# Fitting a minibinder to a bacterial PIN toxin

A tyrosine at the end of a short strand is the only aromatic residue in a patch rich in leucines, alanines and acidic side chains. The patch belongs to our target, a putative PIN-family toxin from a bacterial toxin-antitoxin system.

Target sequence: MKIVLDTNVLISALFWHGLPHKLLRLIEKGTFTLCITTVLLEELRDVLSRPFFLSRIKERKTSCEELLAAILDMAELYPDKKIDSVIKNDPDDDKVLSCALVSGAKYIITGDPHLLKLKNWSDISILTPHQFLNLIK

Starting minibinder, 83 residues: SARARFIRAAKRQFTRYAARNDNISEEEAKAFEELLKYLLKAAQKTPDDKWFFIYVLRLLKALQNAVEDDDDVEIFYEILEAA

This is the structural model for those sequences.
Amino acid sequence: MKIVLDTNVLISALFWHGLPHKLLRLIEKGTFTLCITTVLLEELRDVLSRPFFLSRIKERKTSCEELLAAILDMAELYPDKKIDSVIKNDPDDDKVLSCALVSGAKYIITGDPHLLKLKNWSDISILTPHQFLNLIK
Amino acid sequence: SARARFIRAAKRQFTRYAARNDNISEEEAKAFEELLKYLLKAAQKTPDDKWFFIYVLRLLKALQNAVEDDDDVEIFYEILEAA
């Protein structure tokens, strides 16, 4: 089963214990296929480069490259695809929608209210981590 | 090292991509993998980690584009010559 995680869910999974972290463990075990594009991976690197996350990376005695390699290692990489803007003034959400479309993912996992309002878009279900984990029980 | 791990992940991503793409033969996939290996070895010489990361992603994007468009094998060799 192919899924997409938005960047904030990925960040939360990397740094905190919780439902996003549980999702990432299931992806690592091969229960789900995480789909990603180079645009989304660049966005993840940009967030990891912020001072707050750099300090946390240093405390864990790891690196941005190690975390990016871990994500790239467990994911399937798809070509970038340009789509018409769906959510006004939020091009980061367009990257997530584009990734789901090009990969054939069935689910987008996000906490973003703008994405969640779509509920279903192009046969893709948009859910929170809590909603998705309850669905697959 | 972190760079070595990232390079291994990048190589595996291309192998996975080629395996799921019907428009590339095993022979072509192996040729692209050897070319990627050469280019990634050159990328390790990049002193700045940010530019190293960007360069590796640009290589992966260029390879995916060449595979998606059967006419773009020549474009991939042009990128190699530019490097």
């Amino acid at each position: 089963m192919k899924i997409v995680l938005d960047t904030n869910v990925l960040i939360s999974a990397l740094f905190w214990h919780g439902l996003p972290h549980k999702l990432l463990r299931l992806i690592e075990k091969g229960t789900f296929t995480l789909c990603i594009t180079t645009v989304l991976l660049e966005e993840l690197r940009d967030v990891l480069s912020r001072p707050f996350f750099l300090s946390r990376i240093k405390e864990r005695k790891t690196s941005c490259e190690e975390l990016l390699a871990a994500i790239l290692d467990m994911a399937e990489l798809y070509p970038d695809k340009k789509i018409d803007s769906v959510i006004k003034n939020d091009p980061d959400d367009d990257k997530v929608l584009s990734c789901a479309l090009v990969s054939g993912a069935k689910y987008i996992i996000t906490g973003d209210p703008h994405l969640l309002k779509l509920k279903n878009w192009s046969d893709i279900s948009i859910l929170t981590p809590h909603q998705f984990l309850n669905l697959i029980k | 090292s972190a760079r070595a791990r990232f390079i291994r992940a990048a190589k595996r991503q291309f192998t996975r991509y080629a395996a799921r793409n019907d428009n590339i033969s095993e022979e072509e996939a192996k040729a692209f993998e050897e070319l990627l290996k050469y280019l990634l070895k050159a990328a390790q010489k990049t002193p700045d980690d940010k530019w190293f990361f960007i360069y590796v992603l640009r290589l992966l994007k260029a390879l995916q584009n060449a595979v998606e468009d059967d006419d773009d094998v020549e474009i991939f060799y042009e990128i190699l010559e530019a490097a």

All structures and binding effects here are computed, and none has been tested experimentally. Each trial changes the best binder so far, called the template.

## Trial 1: R12K/L39V/I54A/L60A

How does R12K/L39V/I54A/L60A change affinity for the target? It is predicted to lower it. The binder keeps a positive charge in helix 1 and trims hydrophobic side chains in helices 2 and 3. Neither design can be placed reliably on the target, so contacts cannot explain the drop. The starting design stays the template.

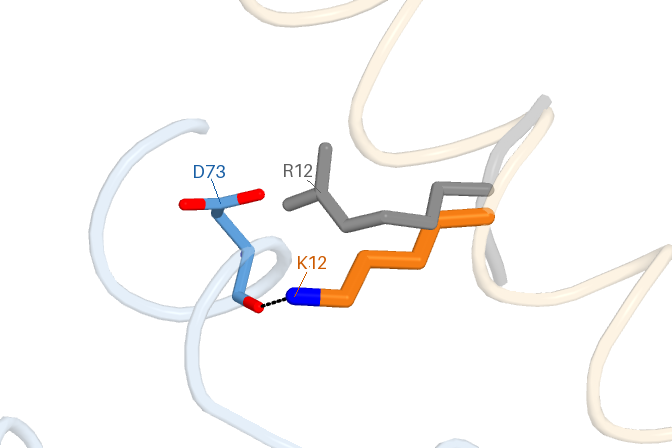
Binder change R12K with target D73, showing the old side chain in gray, the new in orange and the target in blue. These views use one predicted model apiece and draw its polar contacts as dashes; only those that persist from model to model count as bonds in the text.

## Trial 2: L57M/Q64F

Is L57M/Q64F expected to increase affinity? Yes, a large increase is expected, and a well-defined complex appears. In binder helix 3, the flexible M57 lies against target L41 and E42, while F64 rests on target T38, L77, Y78 and P79. A ring plausibly covers that largely nonpolar surface better than glutamine does, though neither change is tested alone. Both enter the template.

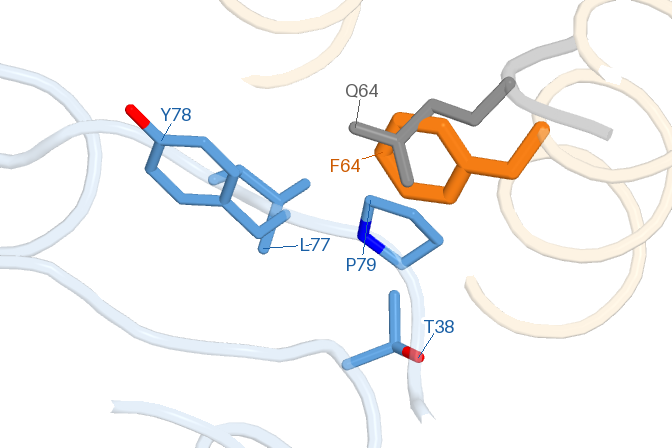
Q64F with target T38, L77, Y78 and P79.

## Trial 3: A2Q/A9E/K50I/F64H

Is the A2Q/A9E/K50I/F64H variant a stronger or weaker binder than the template? Much weaker, by prediction, with no dependable placement. In the template, binder A9 fits against target A69 and L72, where a charged glutamate is probably unwelcome. F64H also makes the newly gained ring smaller and more polar. Binder A2 meets only target E66, and binder K50 grazes target R45.

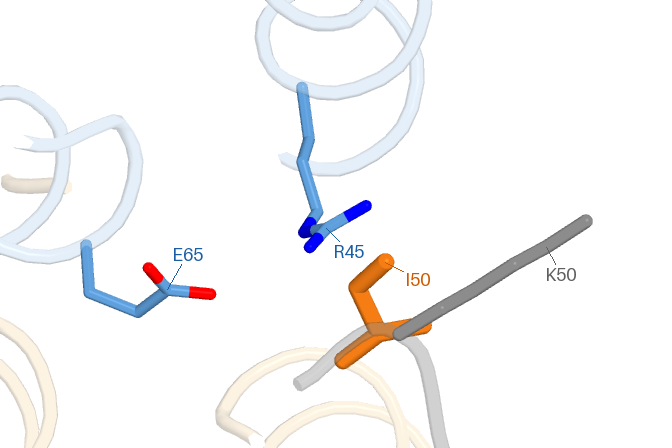
K50I laid onto the template's pose, with target R45 and E65.

## Trial 4: A9L/E68I

Does A9L/E68I reduce affinity? Yes, modelled affinity falls sharply. Binder L9 keeps alanine's contacts and adds target D73, while I68 gives up a faint touch on target P79. Elsewhere, binder R5 leaves target A70, Q13 leaves target E76, and R16 loses its hydrogen bond to the target's A75 backbone. Leucine's bulk may be nudging helix 1 out of place.

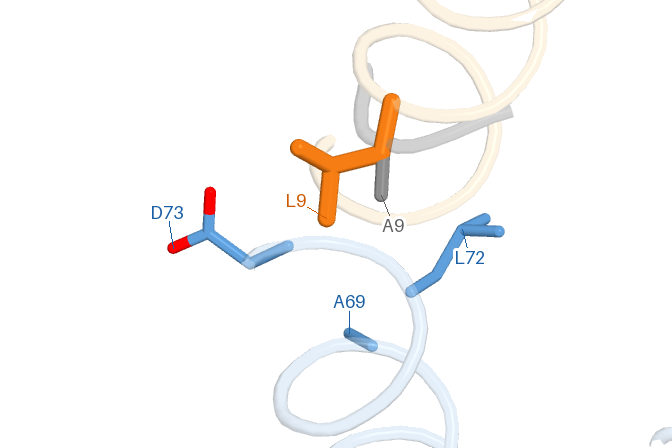
A9L with target A69, L72 and D73.

## Trial 5: R5K/F53Y/K61R/F64R

What does R5K/F53Y/K61R/F64R do to affinity? The prediction is a steep fall, and the binder's position becomes uncertain. F64R puts a charge where a ring covered target L77 and P79. The milder swaps could matter too: binder R5 forms salt bridges with target E66 and D73, K61 pairs with target E42, and F53 gains a hydroxyl near target L41 and L68.

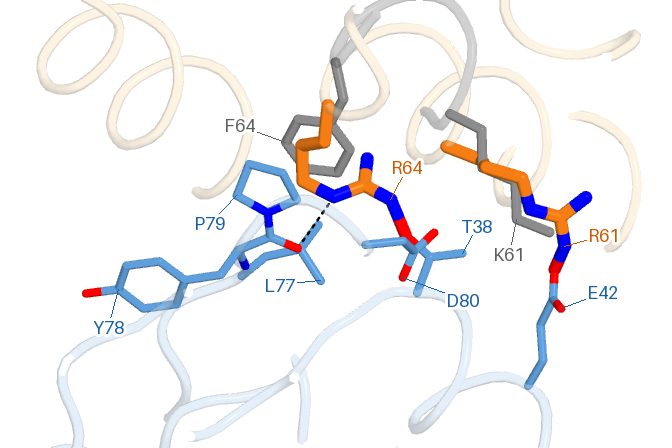
F64R and K61R with target T38, E42, L77, Y78, P79 and D80.

## Trial 6: F6L/R12A/K50I/L60D

Is F6L/R12A/K50I/L60D expected to raise affinity? No, a large decrease is expected, and no convincing complex emerges. The binder loses the F6 ring that lay on target L68, A69 and L72, along with R12's salt bridge to target D73. L60D adds an acid beside the target's nonpolar L77. Any of these could be costly.

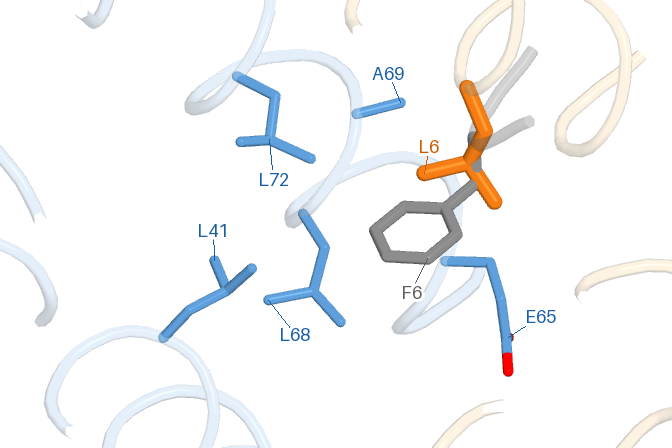
F6L with target L41, E65, L68, A69 and L72.

## Trial 7: A9Q/Y17H/F53K/F64D

Does A9Q/Y17H/F53K/F64D make a stronger or weaker binder? A far weaker one in the model, without a settled position. Charges replace binder F53, which covered target L41 and L68, and F64, which covered target L77 through P79. Burying charges means stripping away their water, a likely penalty here. The helix 1 changes also alter residues facing target L72 and P79.

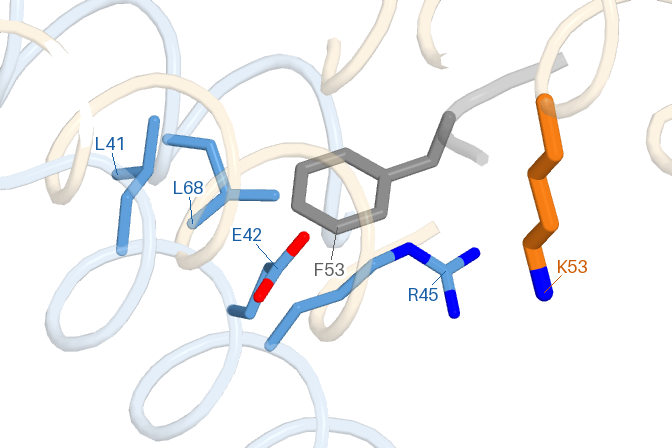
F53K laid onto the template's pose, with target L41, E42, R45 and L68.

## Trial 8: A2P/R16M/Y17N/R20F

Does A2P/R16M/Y17N/R20F reduce affinity? Yes, predicted affinity drops heavily, and the fit is no longer trustworthy. Methionine cannot reproduce a side-chain hydrogen bond from binder R16 to the target's A75 backbone, and asparagine offers target P79 less surface than binder Y17 did. The other changes affect residues touching target E66 and Y78, so the cause stays open.

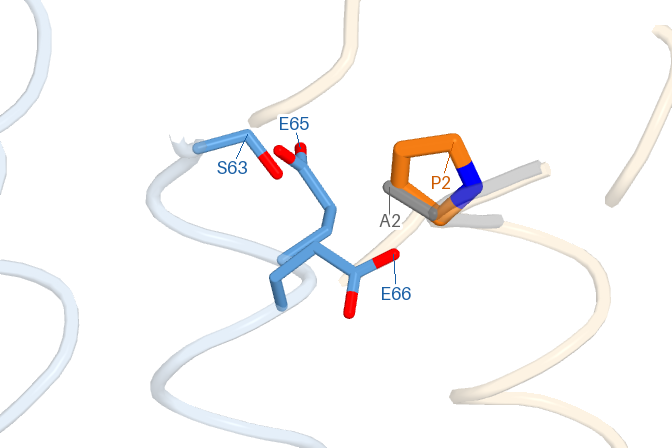
A2P with target S63, E65 and E66.

## Trial 9: A2N/R5H/Q13W/D49V

How does A2N/R5H/Q13W/D49V change affinity? It is predicted to lower it greatly, leaving no clear binding mode. Binder Q13 hydrogen-bonds to the target backbone at L72, A75 and L77, an arrangement bulky tryptophan is unlikely to copy. D49V removes an acid close to target E65, but any relief from repulsion fails to rescue this combination.

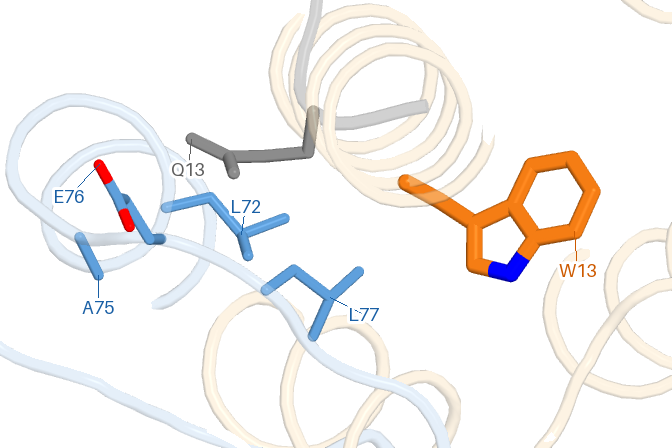
Q13W laid onto the template's pose, with target L72, A75, E76 and L77.

## Trial 10: R5K/Y17H/D49N/L60R

Should we expect R5K/Y17H/D49N/L60R to increase affinity? No, a large decrease is expected, and the binder cannot be located with confidence. Lysine may span target E66 and D73 less well than the broad tip of binder R5. Meanwhile, L60R brings a charge toward target L77, and Y17H shrinks the ring on target P79.

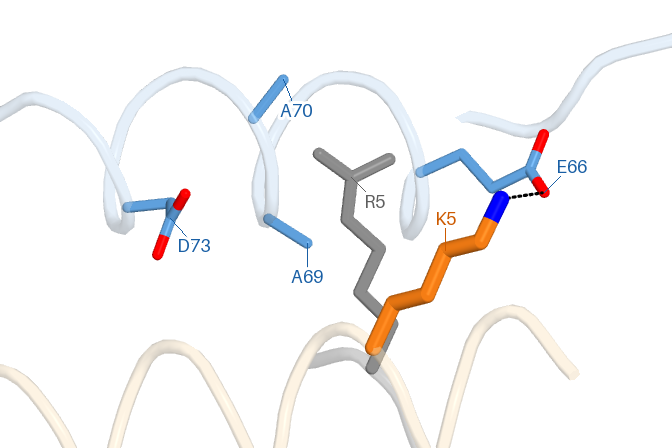
R5K with target E66, A69, A70 and D73.

## Trial 11: R12K/Q13T/A18T/R20Q

Is R12K/Q13T/A18T/R20Q stronger or weaker than the template? Its computed binding is much weaker. Binder T13 still touches target L77 but loses glutamine's backbone hydrogen bonds, probably for lack of reach. Binder K12 keeps a hydrogen bond to target D73's backbone without the salt bridge, Q20 lets go of target Y78, and position 18 stays off the interface. New contacts, including a salt bridge from binder R8 to target D73, do not compensate.

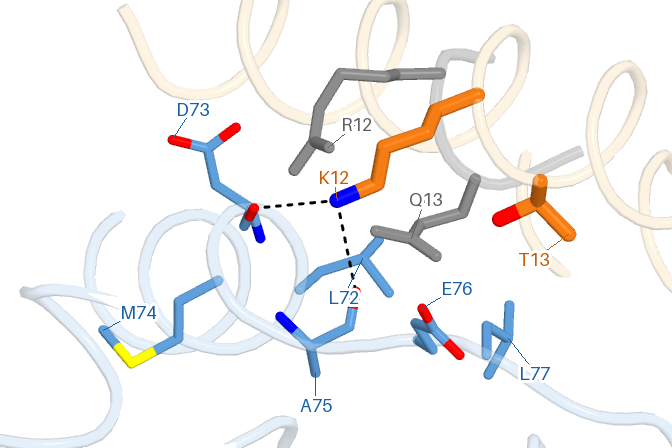
Q13T and R12K with target L72, D73, M74, A75, E76 and L77.

## Trial 12: K50R/F53Q

Does K50R/F53Q reduce affinity? Yes, predicted affinity plunges, and the complex becomes ill-defined. K50R preserves the charge of a residue that only brushes target R45. F53Q is the likelier cause, since it puts a polar amide where a ring nestled among target L41, E42, R45 and L68.

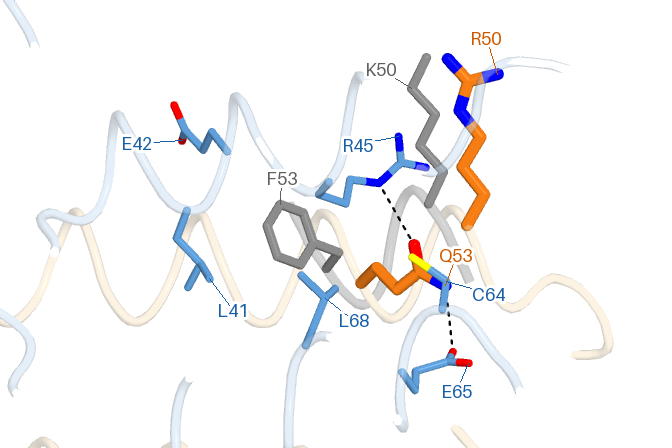
F53Q and K50R with target L41, E42, R45, C64, E65 and L68.

## Trial 13: Q13T/K50S

How does Q13T/K50S affect affinity? The model lowers it greatly and finds no reliable placement. Binder K50 has only its light contact with target R45 to lose, whereas Q13 is bonded to the target backbone. Together with trial 11, this suggests threonine is a poor substitute, although it is not tested alone.

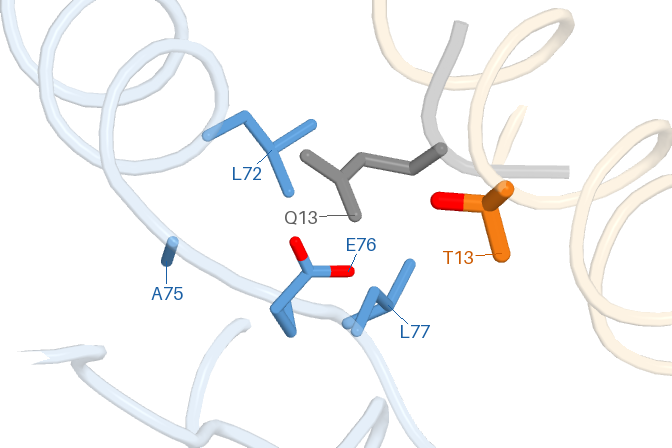
Q13T with target L72, A75, E76 and L77.

## Trial 14: A2Y/R5K/D49E/E68Q

Is A2Y/R5K/D49E/E68Q expected to increase affinity? No, a decrease is expected. Binder Y2 adds contact with target E65, and Q68 settles onto target P79. However, binder K5 merely skims target A69, losing arginine's salt bridges to target E66 and D73, which may outweigh those gains. Binder E49 still holds a negative charge near target E65.

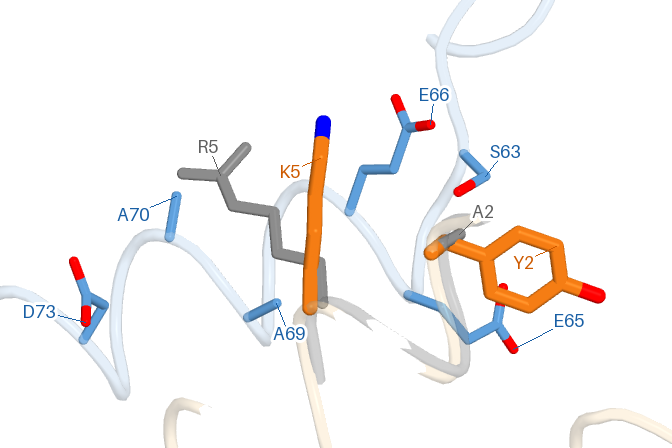
R5K and A2Y with target S63, E65, E66, A69, A70 and D73.

## Trial 15: R5H/A10V/F53L/E68D

Is R5H/A10V/F53L/E68D a stronger or weaker binder? Stronger, by prediction, and it becomes the template. Binder H5 holds target E66 and D73 through hydrogen bonds in place of salt bridges. Binder L53 keeps target L68 and trades its other contacts for target E65, while M57 picks up target R45. Binder V10 and D68 remain marginal, near target L72 and P79 respectively. The contacts suggest why the changes are tolerated, but do not clearly explain the gain.

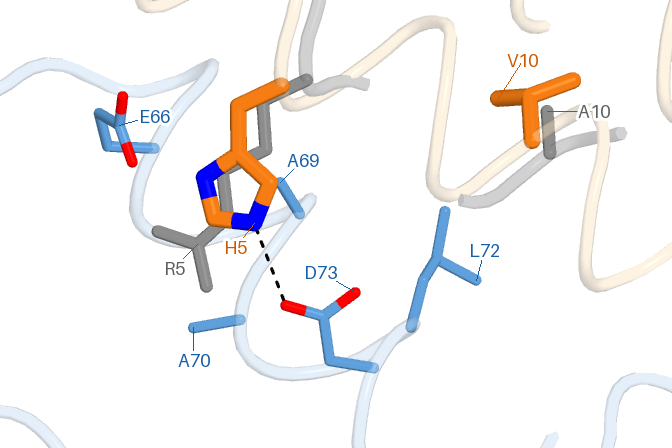
R5H and A10V with target E66, A69, A70, L72 and D73.

## Trial 16: A2V/V10N/M57R/L60R

Does A2V/V10N/M57R/L60R reduce affinity? Yes, computed affinity falls a long way, and no credible complex remains. Arginines replace binder M57, which lay on target L41, E42 and R45, and L60, which now rested on target L77. V10N adds polarity near target L72. Despite the surrounding acids, this strip seems to prefer nonpolar partners.

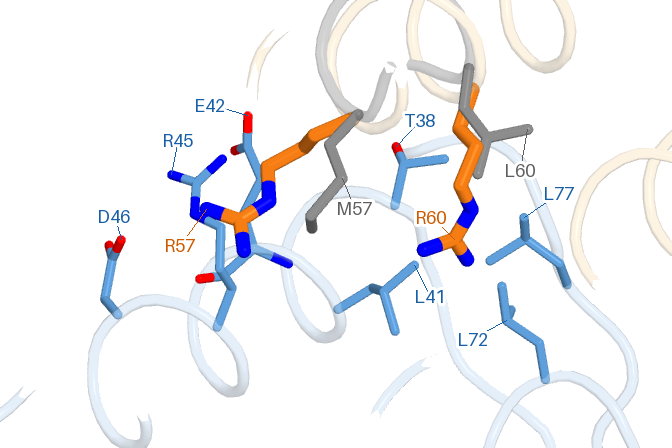
M57R and L60R laid onto the template's pose, with target T38, L41, E42, R45, D46, L72 and L77.

## Trial 17: A9L/R12Y/L53V/F64A

How does A9L/R12Y/L53V/F64A change affinity? A large loss is predicted, with the binder's position in doubt. F64A removes the ring on target T38 and L77 through P79, and R12Y removes a charge paired with target D73. L53V shortens the reach toward target L68, while A9L may again crowd helix 1. Their effects cannot be separated.

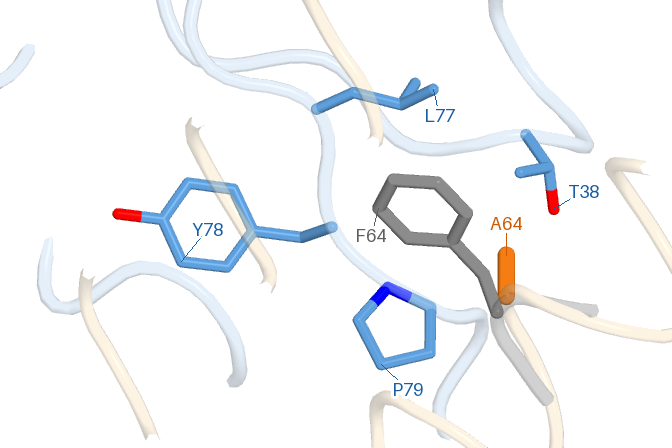
F64A laid onto the template's pose, with target T38, L77, Y78 and P79.

## Trial 18: H5R/R20Q/D48S/L53F

Is H5R/R20Q/D48S/L53F expected to increase affinity? Yes, an increase is expected, making this the template. Binder R5 regains its salt bridges to target E66 and D73, and F53 covers target E42, R45 and L68. Binder Q20 releases the target strand, while R16 takes over contact with target E76 and the hydrogen bond to target L77's backbone. Binder S48, in a loop, makes no lasting contact. The handover may help, but no single change can be credited.

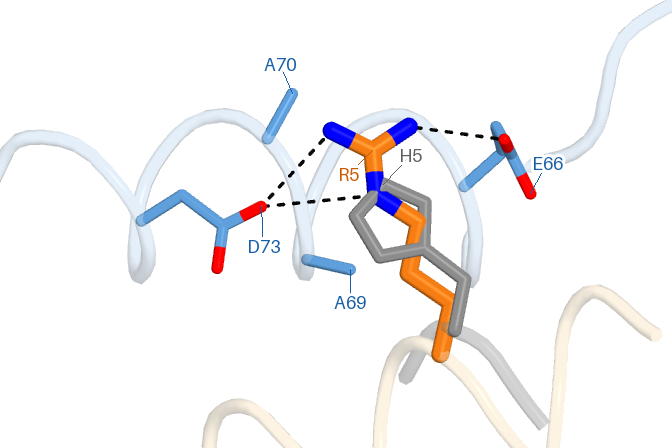
H5R with target E66, A69, A70 and D73.

## Trial 19: R16Q/D49G/F52L/F64L

Is R16Q/D49G/F52L/F64L stronger or weaker than the template? It is predicted to be much weaker. Binder L64 keeps target L77 and P79 but misses target T38 and Y78, suggesting that size matters as well as hydrophobicity. Binder Q16 loses the salt bridge to target E76 and the bond to target L77's backbone, while binder G49 and L52 largely withdraw from target E65. A new hydrogen bond from binder N65 to target D80's backbone is not enough.

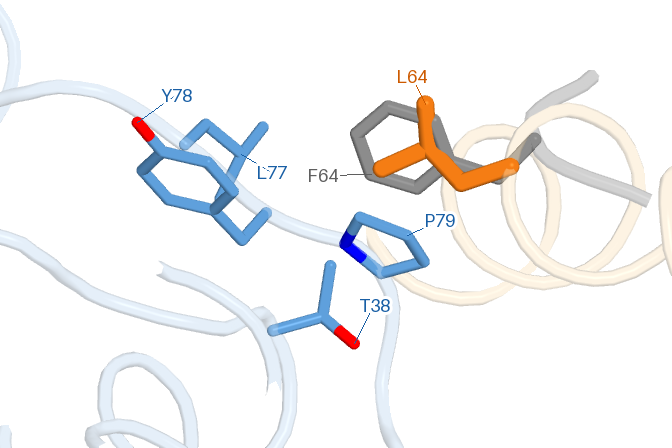
F64L with target T38, L77, Y78 and P79.

## The final design: A10V/R20Q/D48S/L57M/Q64F/E68D

The best design comes from trial 18. It has a confidently modelled interface and is predicted to bind far better than the start.

Final sequence: SARARFIRAVKRQFTRYAAQNDNISEEEAKAFEELLKYLLKAAQKTPSDKWFFIYVMRLLKALFNAVDDDDDVEIFYEILEAA

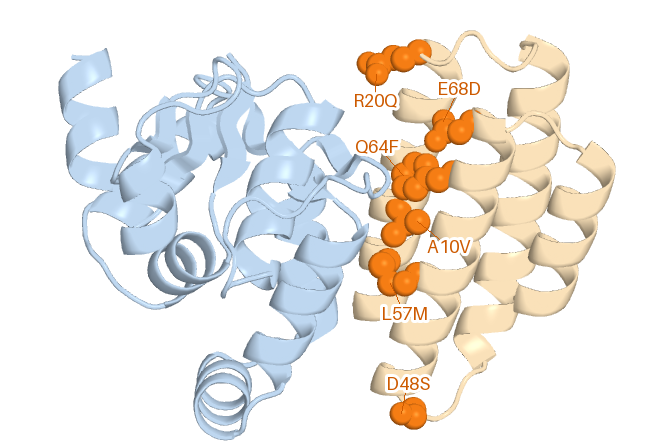
The final complex, with the target pale blue, the binder pale orange and side chains that differ from the start as orange spheres.

## What this target wants

The predictions favor nonpolar cover from binder helix 3: phenylalanine at 64 against target T38 and L77 through P79, methionine at 57 against target L41 and E42, and phenylalanine or leucine at 53 against target L68. From helix 1, binder F6 and a small A9 cover target A69 and L72.

Around that center, they favor polar side chains with enough reach. Binder Q13 and R16 hydrogen-bond to the target backbone, R12 pairs with target D73, and K61 with target E42. Arginine or histidine at binder position 5 engages both target E66 and D73.

Because changes come in groups, the warnings are inferences. On the binder, the predictions argue against charges at 53, 57, 60 or 64, larger residues at 9, lysine at 5, and replacing Q13 or F64.